Editing a minibinder against a MarR family regulator

The surface our binder covers is mostly helical, with hydrophobic side chains and glycines along one stretch and many arginines along the next. It belongs to a DNA-binding MarR family transcriptional regulator from Actinomycetes.

Here is the target: MESDRIEVLIGGGFNLAHRYARAATNRALRELGLDLRHLGVLGQLAQLGPVPQQALVDRLQLDKSSMVYVIDELERQGLAERRRSEEDRRRYAVHLTELGRTRLGEATTVSAEAMADLLTPFTAAEREQLHELLTRFVAHAATPVRTAGARPGDD

And here is our starting minibinder, 92 residues long: SLTFKDIIQLNIDQLSELLEELKKIHPKVRNSSRVKFLANKFKERVDQLESLRDELDSGNEDAIYEVMELLMSDEFDNLMDKVEDVIEEYSQ

A model of the two together, with the target as the first chain:
Amino acid sequence: MESDRIEVLIGGGFNLAHRYARAATNRALRELGLDLRHLGVLGQLAQLGPVPQQALVDRLQLDKSSMVYVIDELERQGLAERRRSEEDRRRYAVHLTELGRTRLGEATTVSAEAMADLLTPFTAAEREQLHELLTRFVAHAATPVRTAGARPGDD
Amino acid sequence: SLTFKDIIQLNIDQLSELLEELKKIHPKVRNSSRVKFLANKFKERVDQLESLRDELDSGNEDAIYEVMELLMSDEFDNLMDKVEDVIEEYSQ
């Protein structure tokens, strides 16, 4: 196999792009006392409403100790809170507060600005093209693998 | 143009920078079992990437698969976050 294959270079490029985007966005979010882990939790809560902590672990791929740490920090800042579930009082659901919803909006703006800085080398048309290519990639990669009985040629 | 060797080297540089920042934090914290563990894990990653870079330079292109496995793991991102937490909490 050759290290010069475009498929290999694109894979490494995704890794570097992820690392640089994460670093720049976290640097910007720290001015709000947050990072991408906090933003991820706030975003999920805004999208799904109250959910058990385990659901956040599953969706965000953080280990349990990191999730506890992140949620504790959000509670300390008044952005989220653990409340007992009405359906099962032995369980907790994580709830987004009004302040948390406001801070999510601010964090989203700050994150978008950090990305805009990284995207400076690209024209508006090139940014649209990049988004289209990434969308197509993710749509394919997210397709479930079929089991016995599937027709040949399914990705 | 970006090469796979450039990809490896940029990762090495980023990890090495964080390792150097860990060395600058307060000695009481730096010498704790937790921070020593994180620093050792980072040094292991730097050493692994340097070894794989050298294997690629010598013509062992199978090293590409090991590099990608190492760089794409969720454990790698989690380790990075924990190190940055320590640096942010105890720097300055």

All structures and binding outcomes here are computed predictions, not measurements. Each step edits the best design so far, which we call the template.

We begin with Gln14→Leu + Met72→Phe. The binder's Gln14 hydrogen-bonds to target Arg19, while its Met72 grazes target Asn15. Predicted binding is about flat against the template, which stays. The leucine lies against target Arg19 and Tyr20, and the phenylalanine against Gly11 and Asn15, so new packing may just offset lost contacts.

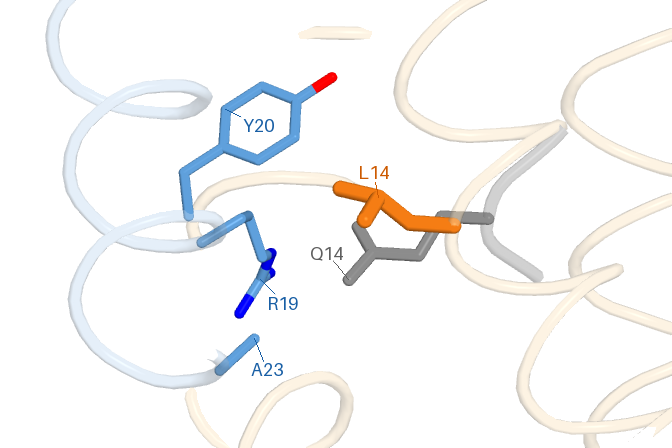
Gln14→Leu, with the old side chain gray, the new one orange, and target Arg19, Tyr20 and Ala23 blue. Only one of the repeated predictions is pictured each time, with dashes for its possible hydrogen bonds; only those that persist from model to model count as bonds in the text.

Next comes Glu61→Asp + Glu88→Leu. Glu61, on binder helix 4, holds the target's N-terminus, and Glu88, on helix 5, salt-bridges target Arg30. This variant shows better predicted binding and becomes the template. The aspartate hardly reaches the target, but the leucine settles against target Arg30, Gly33, Leu34 and Asp35. That packing plausibly helps, though we cannot separate the edits.

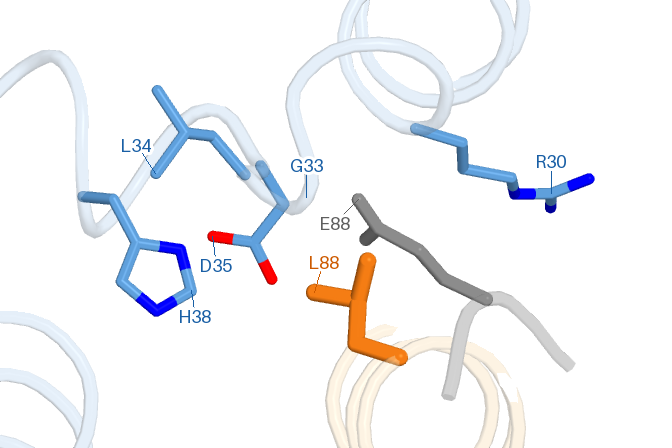
Glu88→Leu near target Arg30, Gly33, Leu34 and Asp35, with the old binder laid onto the new pose.

Now take Asp85→Val. The aspartate salt-bridges target Arg37 and touches Tyr69, but sits near the like charge of target Asp35. Relative to the template, the edit makes a poorer predicted binder. Valine rests on Arg37 and Tyr69 without any polar bond, so losing the bridge apparently costs more than relieving the repulsion gains.

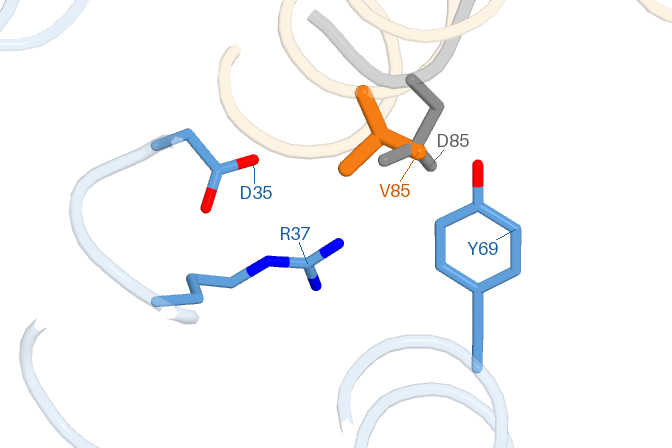
Asp85→Val beside target Asp35, Arg37 and Tyr69.

Asp77→Met + Glu84→Asp also concerns helix 5. Binder Asp77 bonds to target His18, Arg19 and Arg22, while binder Glu84 touches target Asn26 and pairs with Arg30. Computed binding goes down. Methionine keeps only His18, and the shorter acid switches to Arg22. Lost arginine pairings are a likely cause.

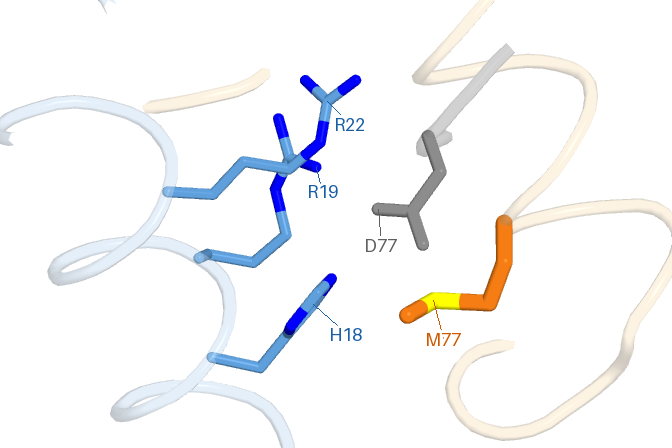
Asp77→Met beside target His18, Arg19 and Arg22.

Consider Asp61→Glu + Phe76→Met + Leu88→Phe. The aspartate brushes the target's N-terminus, the phenylalanine leans on target Arg19, and the leucine covers target Arg30 and the loop after it. The variant shows poorer modelled binding. The glutamate reaches target Met1 and Ser3, and methionine keeps Arg19, but the new ring contacts only Gly33, perhaps fitting that loop badly.

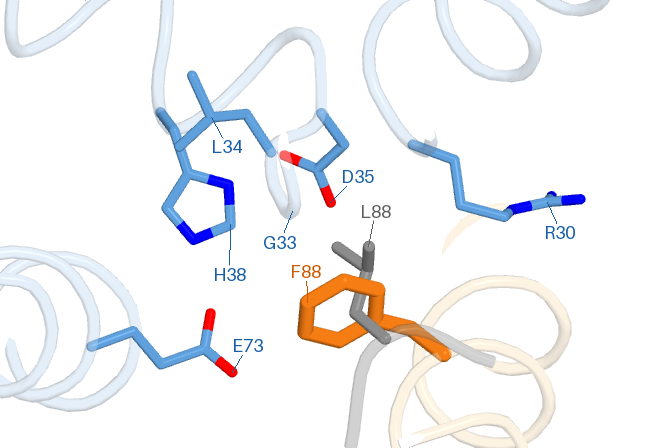
Leu88→Phe near target Arg30, Gly33, Leu34 and Asp35.

In Asp61→Gly + Glu84→Asp, we edit that same light N-terminal contact and the partner of target Asn26 and Arg30. The pair is predicted to make a poorer binder. Glycine has no lasting contact, while the new aspartate bonds to target Arg22 and Asn26, leaves Arg30 and approaches Asp35, where repulsion may contribute.

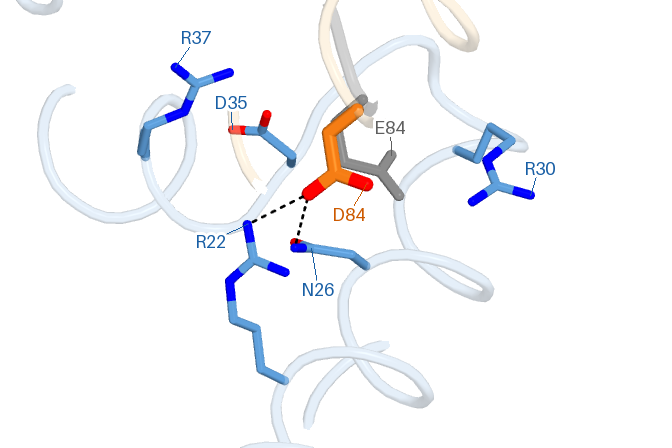
Glu84→Asp among target Arg22, Asn26, Arg30 and Asp35.

Asp85→Thr returns us to the acid beside target Arg37, Tyr69 and Asp35. Predicted binding goes up, and this becomes the template. Threonine hydrogen-bonds to Arg37 and still touches Tyr69. Notice that it has nearly the shape of valine. Its hydroxyl probably makes the difference, giving the arginine a polar partner without putting negative charge near Asp35.

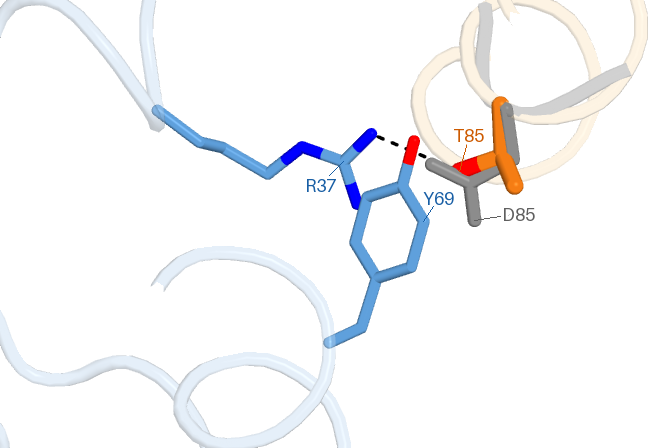
Asp85→Thr beside target Arg37 and Tyr69.

Our next step is Leu15→Ile + Met68→Phe. The leucine has no regular target contact, and the methionine skims target Gly11 and Gly12. The variant shows much poorer predicted binding. Isoleucine stays out of contact. The ring presses on both glycines and target Val8, while binder Asp77 loses target His18. Bulk against this helix may shift the binder, although the isoleucine could also disturb its fold.

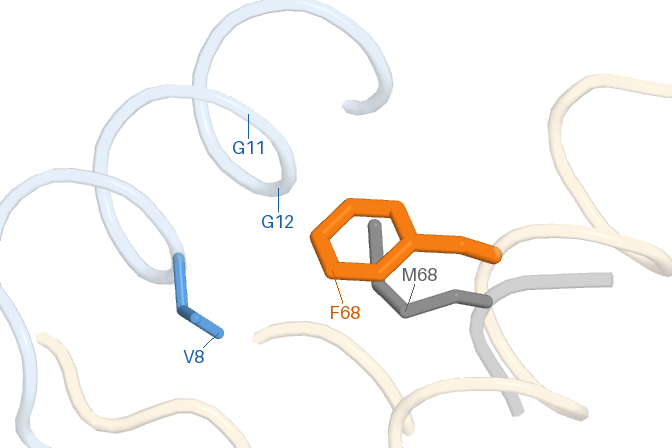
Met68→Phe beside target Val8, Gly11 and Gly12.

Asn11→Ile + Glu84→Arg replaces a hydrogen-bond partner of target Arg19 and the acid paired with target Arg30. These edits make a far poorer binder in the prediction. No reliable complex emerges, so we cannot read new contacts, but an arginine facing arginines would plausibly be repelled.

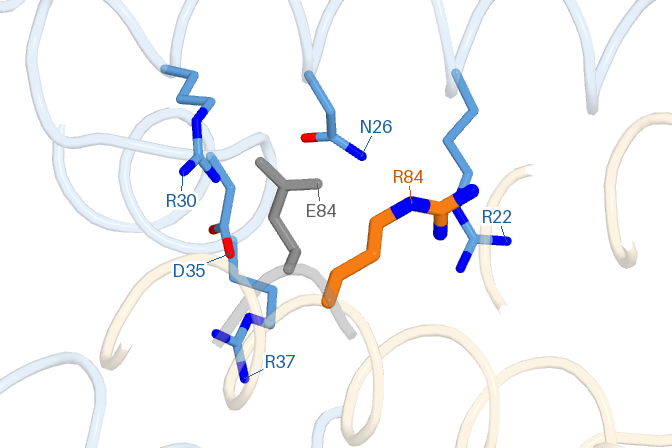
Glu84→Arg with target Arg22, Asn26, Arg30, Asp35 and Arg37.

What about Leu88→Gly? The leucine lies across target Arg30, Gly33, Leu34 and Asp35. Computed binding drops sharply. Glycine scarcely meets Arg30, and binder Glu84 loses its bridge to that arginine too. This single edit suggests that the leucine both supplies packing and supports the neighbouring charge pair.

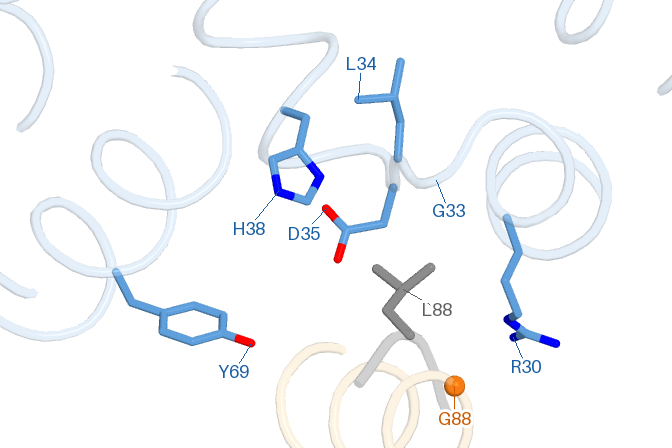
Leu88→Gly near target Arg30, Gly33, Leu34 and Asp35.

Phe76→Met now comes alone, replacing the ring on target Arg19. The variant shows essentially unchanged predicted binding, and the template stays. Methionine makes the same contact, so an aromatic ring seems unnecessary. The earlier loss involving this edit therefore probably came from position 61 or 88.

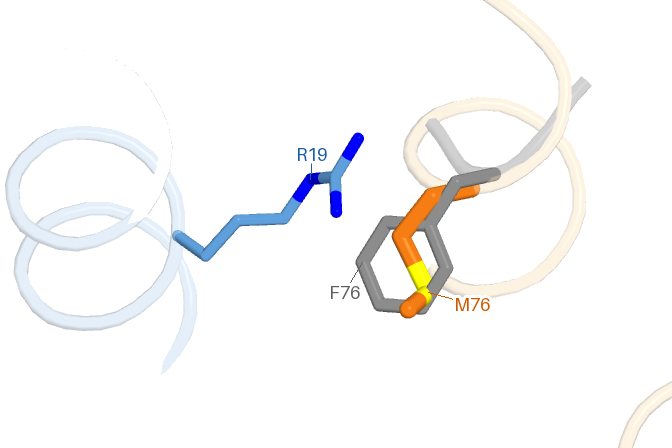
Phe76→Met beside target Arg19.

Then we have Ile7→Phe + Asp61→Trp + Asp77→Glu. On the target, the first position touches Leu9, Gly12 and Leu16, the second grazes Met1, and the third hydrogen-bonds to His18. Together the edits make a much poorer modelled binder. Phenylalanine trades Leu9 for Asn15, tryptophan covers Met1 and Ser3, and glutamate leaves His18 for Arg22. Every side chain grows, so crowding is possible, but we cannot single one out.

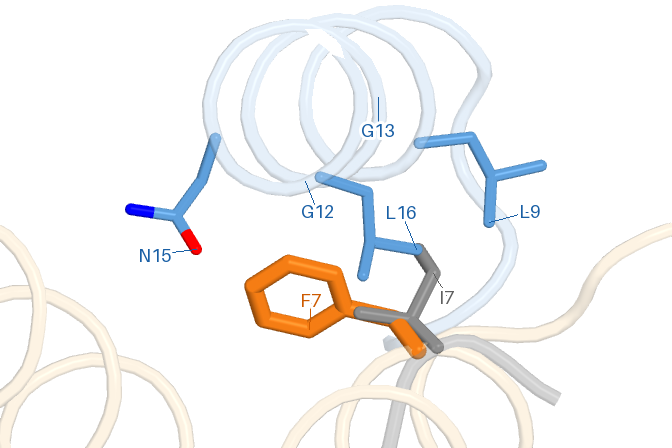
Ile7→Phe near target Leu9, Gly12, Asn15 and Leu16.

Asn11→Asp + Met68→His + Thr85→Met alters, respectively, a hydrogen bond to target Arg19, a faint contact with target Gly11 and Gly12, and a hydrogen bond to target Arg37. Predicted binding falls far below the template's. The binder cannot be placed with confidence, so blaming the lost threonine hydroxyl would be a guess.

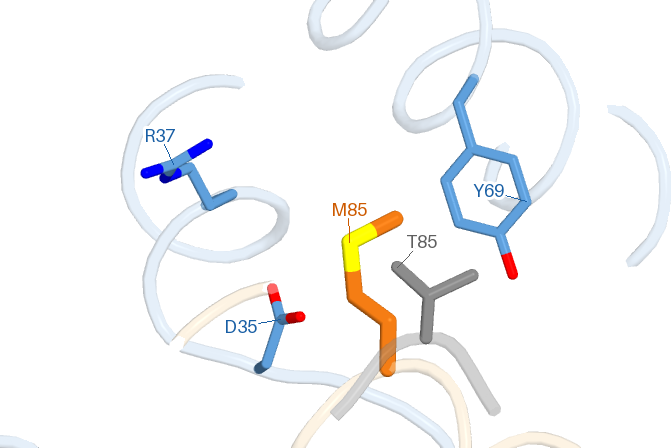
Thr85→Met with target Asp35, Arg37 and Tyr69.

Leu10→Trp + Ile64→Ser + Asp81→Thr spans binder helices 1, 4 and 5. The leucine touches target Leu16, the isoleucine meets target Glu2 and Ser3, and the aspartate bridges to target Arg22 and contacts Arg37. The variant shows far poorer computed binding. With no trustworthy arrangement to inspect, added bulk, lost packing and lost charge all remain candidates.

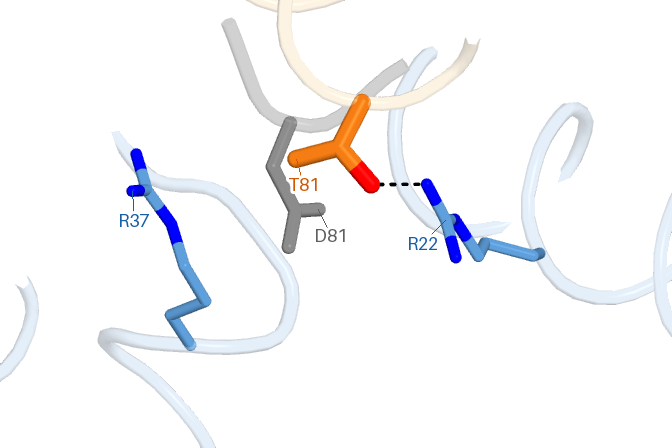
Asp81→Thr with target Arg22 and Arg37.

Now consider Gln14→Leu + Leu71→Met + Asn78→Lys. The glutamine bonds to target Arg19 and touches Tyr20, position 71 has a backbone hydrogen bond with target Asn15, and the asparagine has no stable target contact. The edits make a better predicted binder, our new template. Leucine at 14 rests on Arg19 and Tyr20, while binder Met71 and Ser73 make backbone hydrogen bonds with Arg19 and binder Asp77 salt-bridges it. Enclosing that arginine may explain the gain, but no edit is isolated, and Gln14→Leu brought no predicted gain in its earlier pairing.

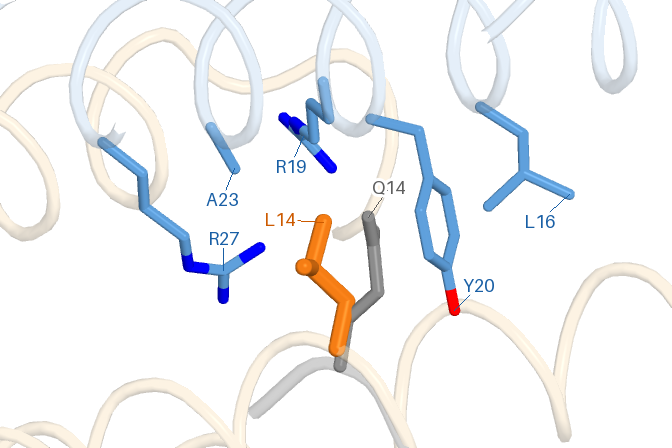
Gln14→Leu near target Leu16, Arg19, Tyr20, Ala23 and Arg27.

Leu18→Asp + Asp81→Glu changes a leucine just within reach of target Arg27 and the acid engaging target Arg22 and Arg37. Modelled binding goes steeply down. The new aspartate finds no steady partner, the glutamate only brushes target Arg22 and Leu62, and binder Glu17 and Glu21 lose their bridges to Arg27. The longer acid may fit poorly, or charge at 18 may unsettle binder helix 1.

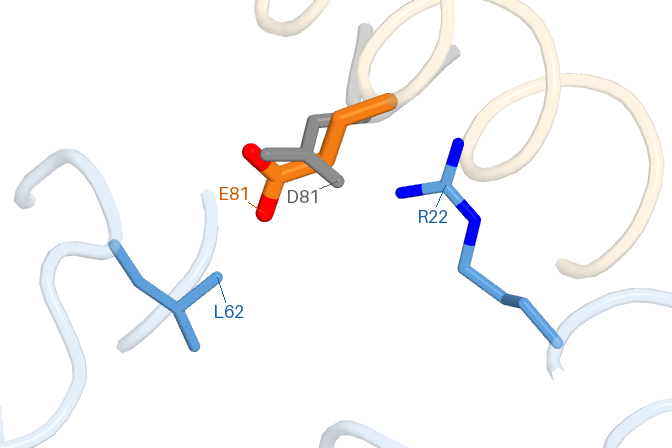
Asp81→Glu near target Arg22 and Leu62, with the old binder laid onto the new pose.

Take Glu84→Asp by itself. The glutamate lies along target Asn26, Arg30 and Asp35 and salt-bridges the arginine. The variant shows poorer predicted binding. Aspartate makes only a hydrogen bond to Asn26. Since the charge is unchanged, the likely problem is reach, consistent with both earlier variants carrying this edit.

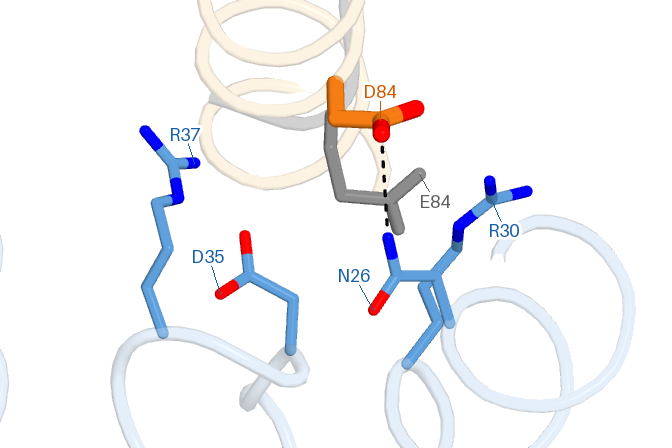
Glu84→Asp among target Asn26, Arg30, Asp35 and Arg37.

Our best design therefore carries Gln14→Leu + Glu61→Asp + Leu71→Met + Asn78→Lys + Asp85→Thr + Glu88→Leu. It is predicted to bind far better than the start, with a confidently modelled interface.

Here is its sequence: SLTFKDIIQLNIDLLSELLEELKKIHPKVRNSSRVKFLANKFKERVDQLESLRDELDSGNDDAIYEVMELMMSDEFDKLMDKVETVILEYSQ

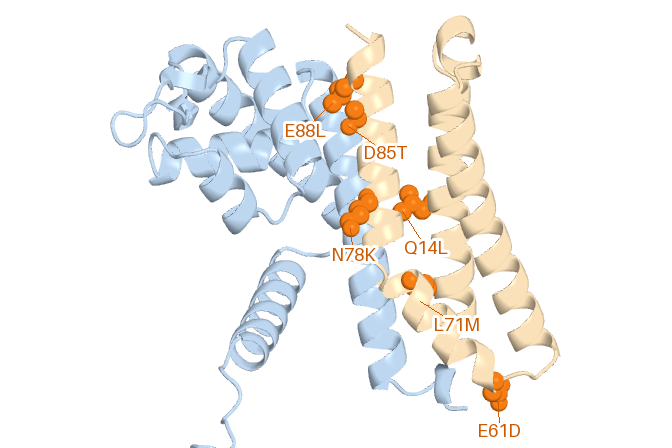
The whole final complex, target pale blue and binder pale orange, with side chains that differ from the start as orange spheres.

So what does this target want? The predictions speak most clearly about binder helix 5. They favor leucine at 88 against target Arg30 and the following loop, a small, neutral hydrogen-bonding threonine at 85 for target Arg37, and glutamate at 84, long enough to reach Arg30. At 76, phenylalanine and methionine serve about equally.

Less certainly, because those edits came in groups, they favor aspartates at 77 and 81 for target Arg19 and Arg22, with binder Asn11, Leu14 and Met71 gathered around Arg19. They also favor keeping aliphatic side chains at 7, 10 and 64 along the target's N-terminal helical stretch.

They argue against stripping the side chain from 88, shortening the acid at 84, or leaving 85 without a polar group. More tentatively, they advise avoiding positive charge at 84, an acid at 18, and large rings at 7, 10, 68 or 88.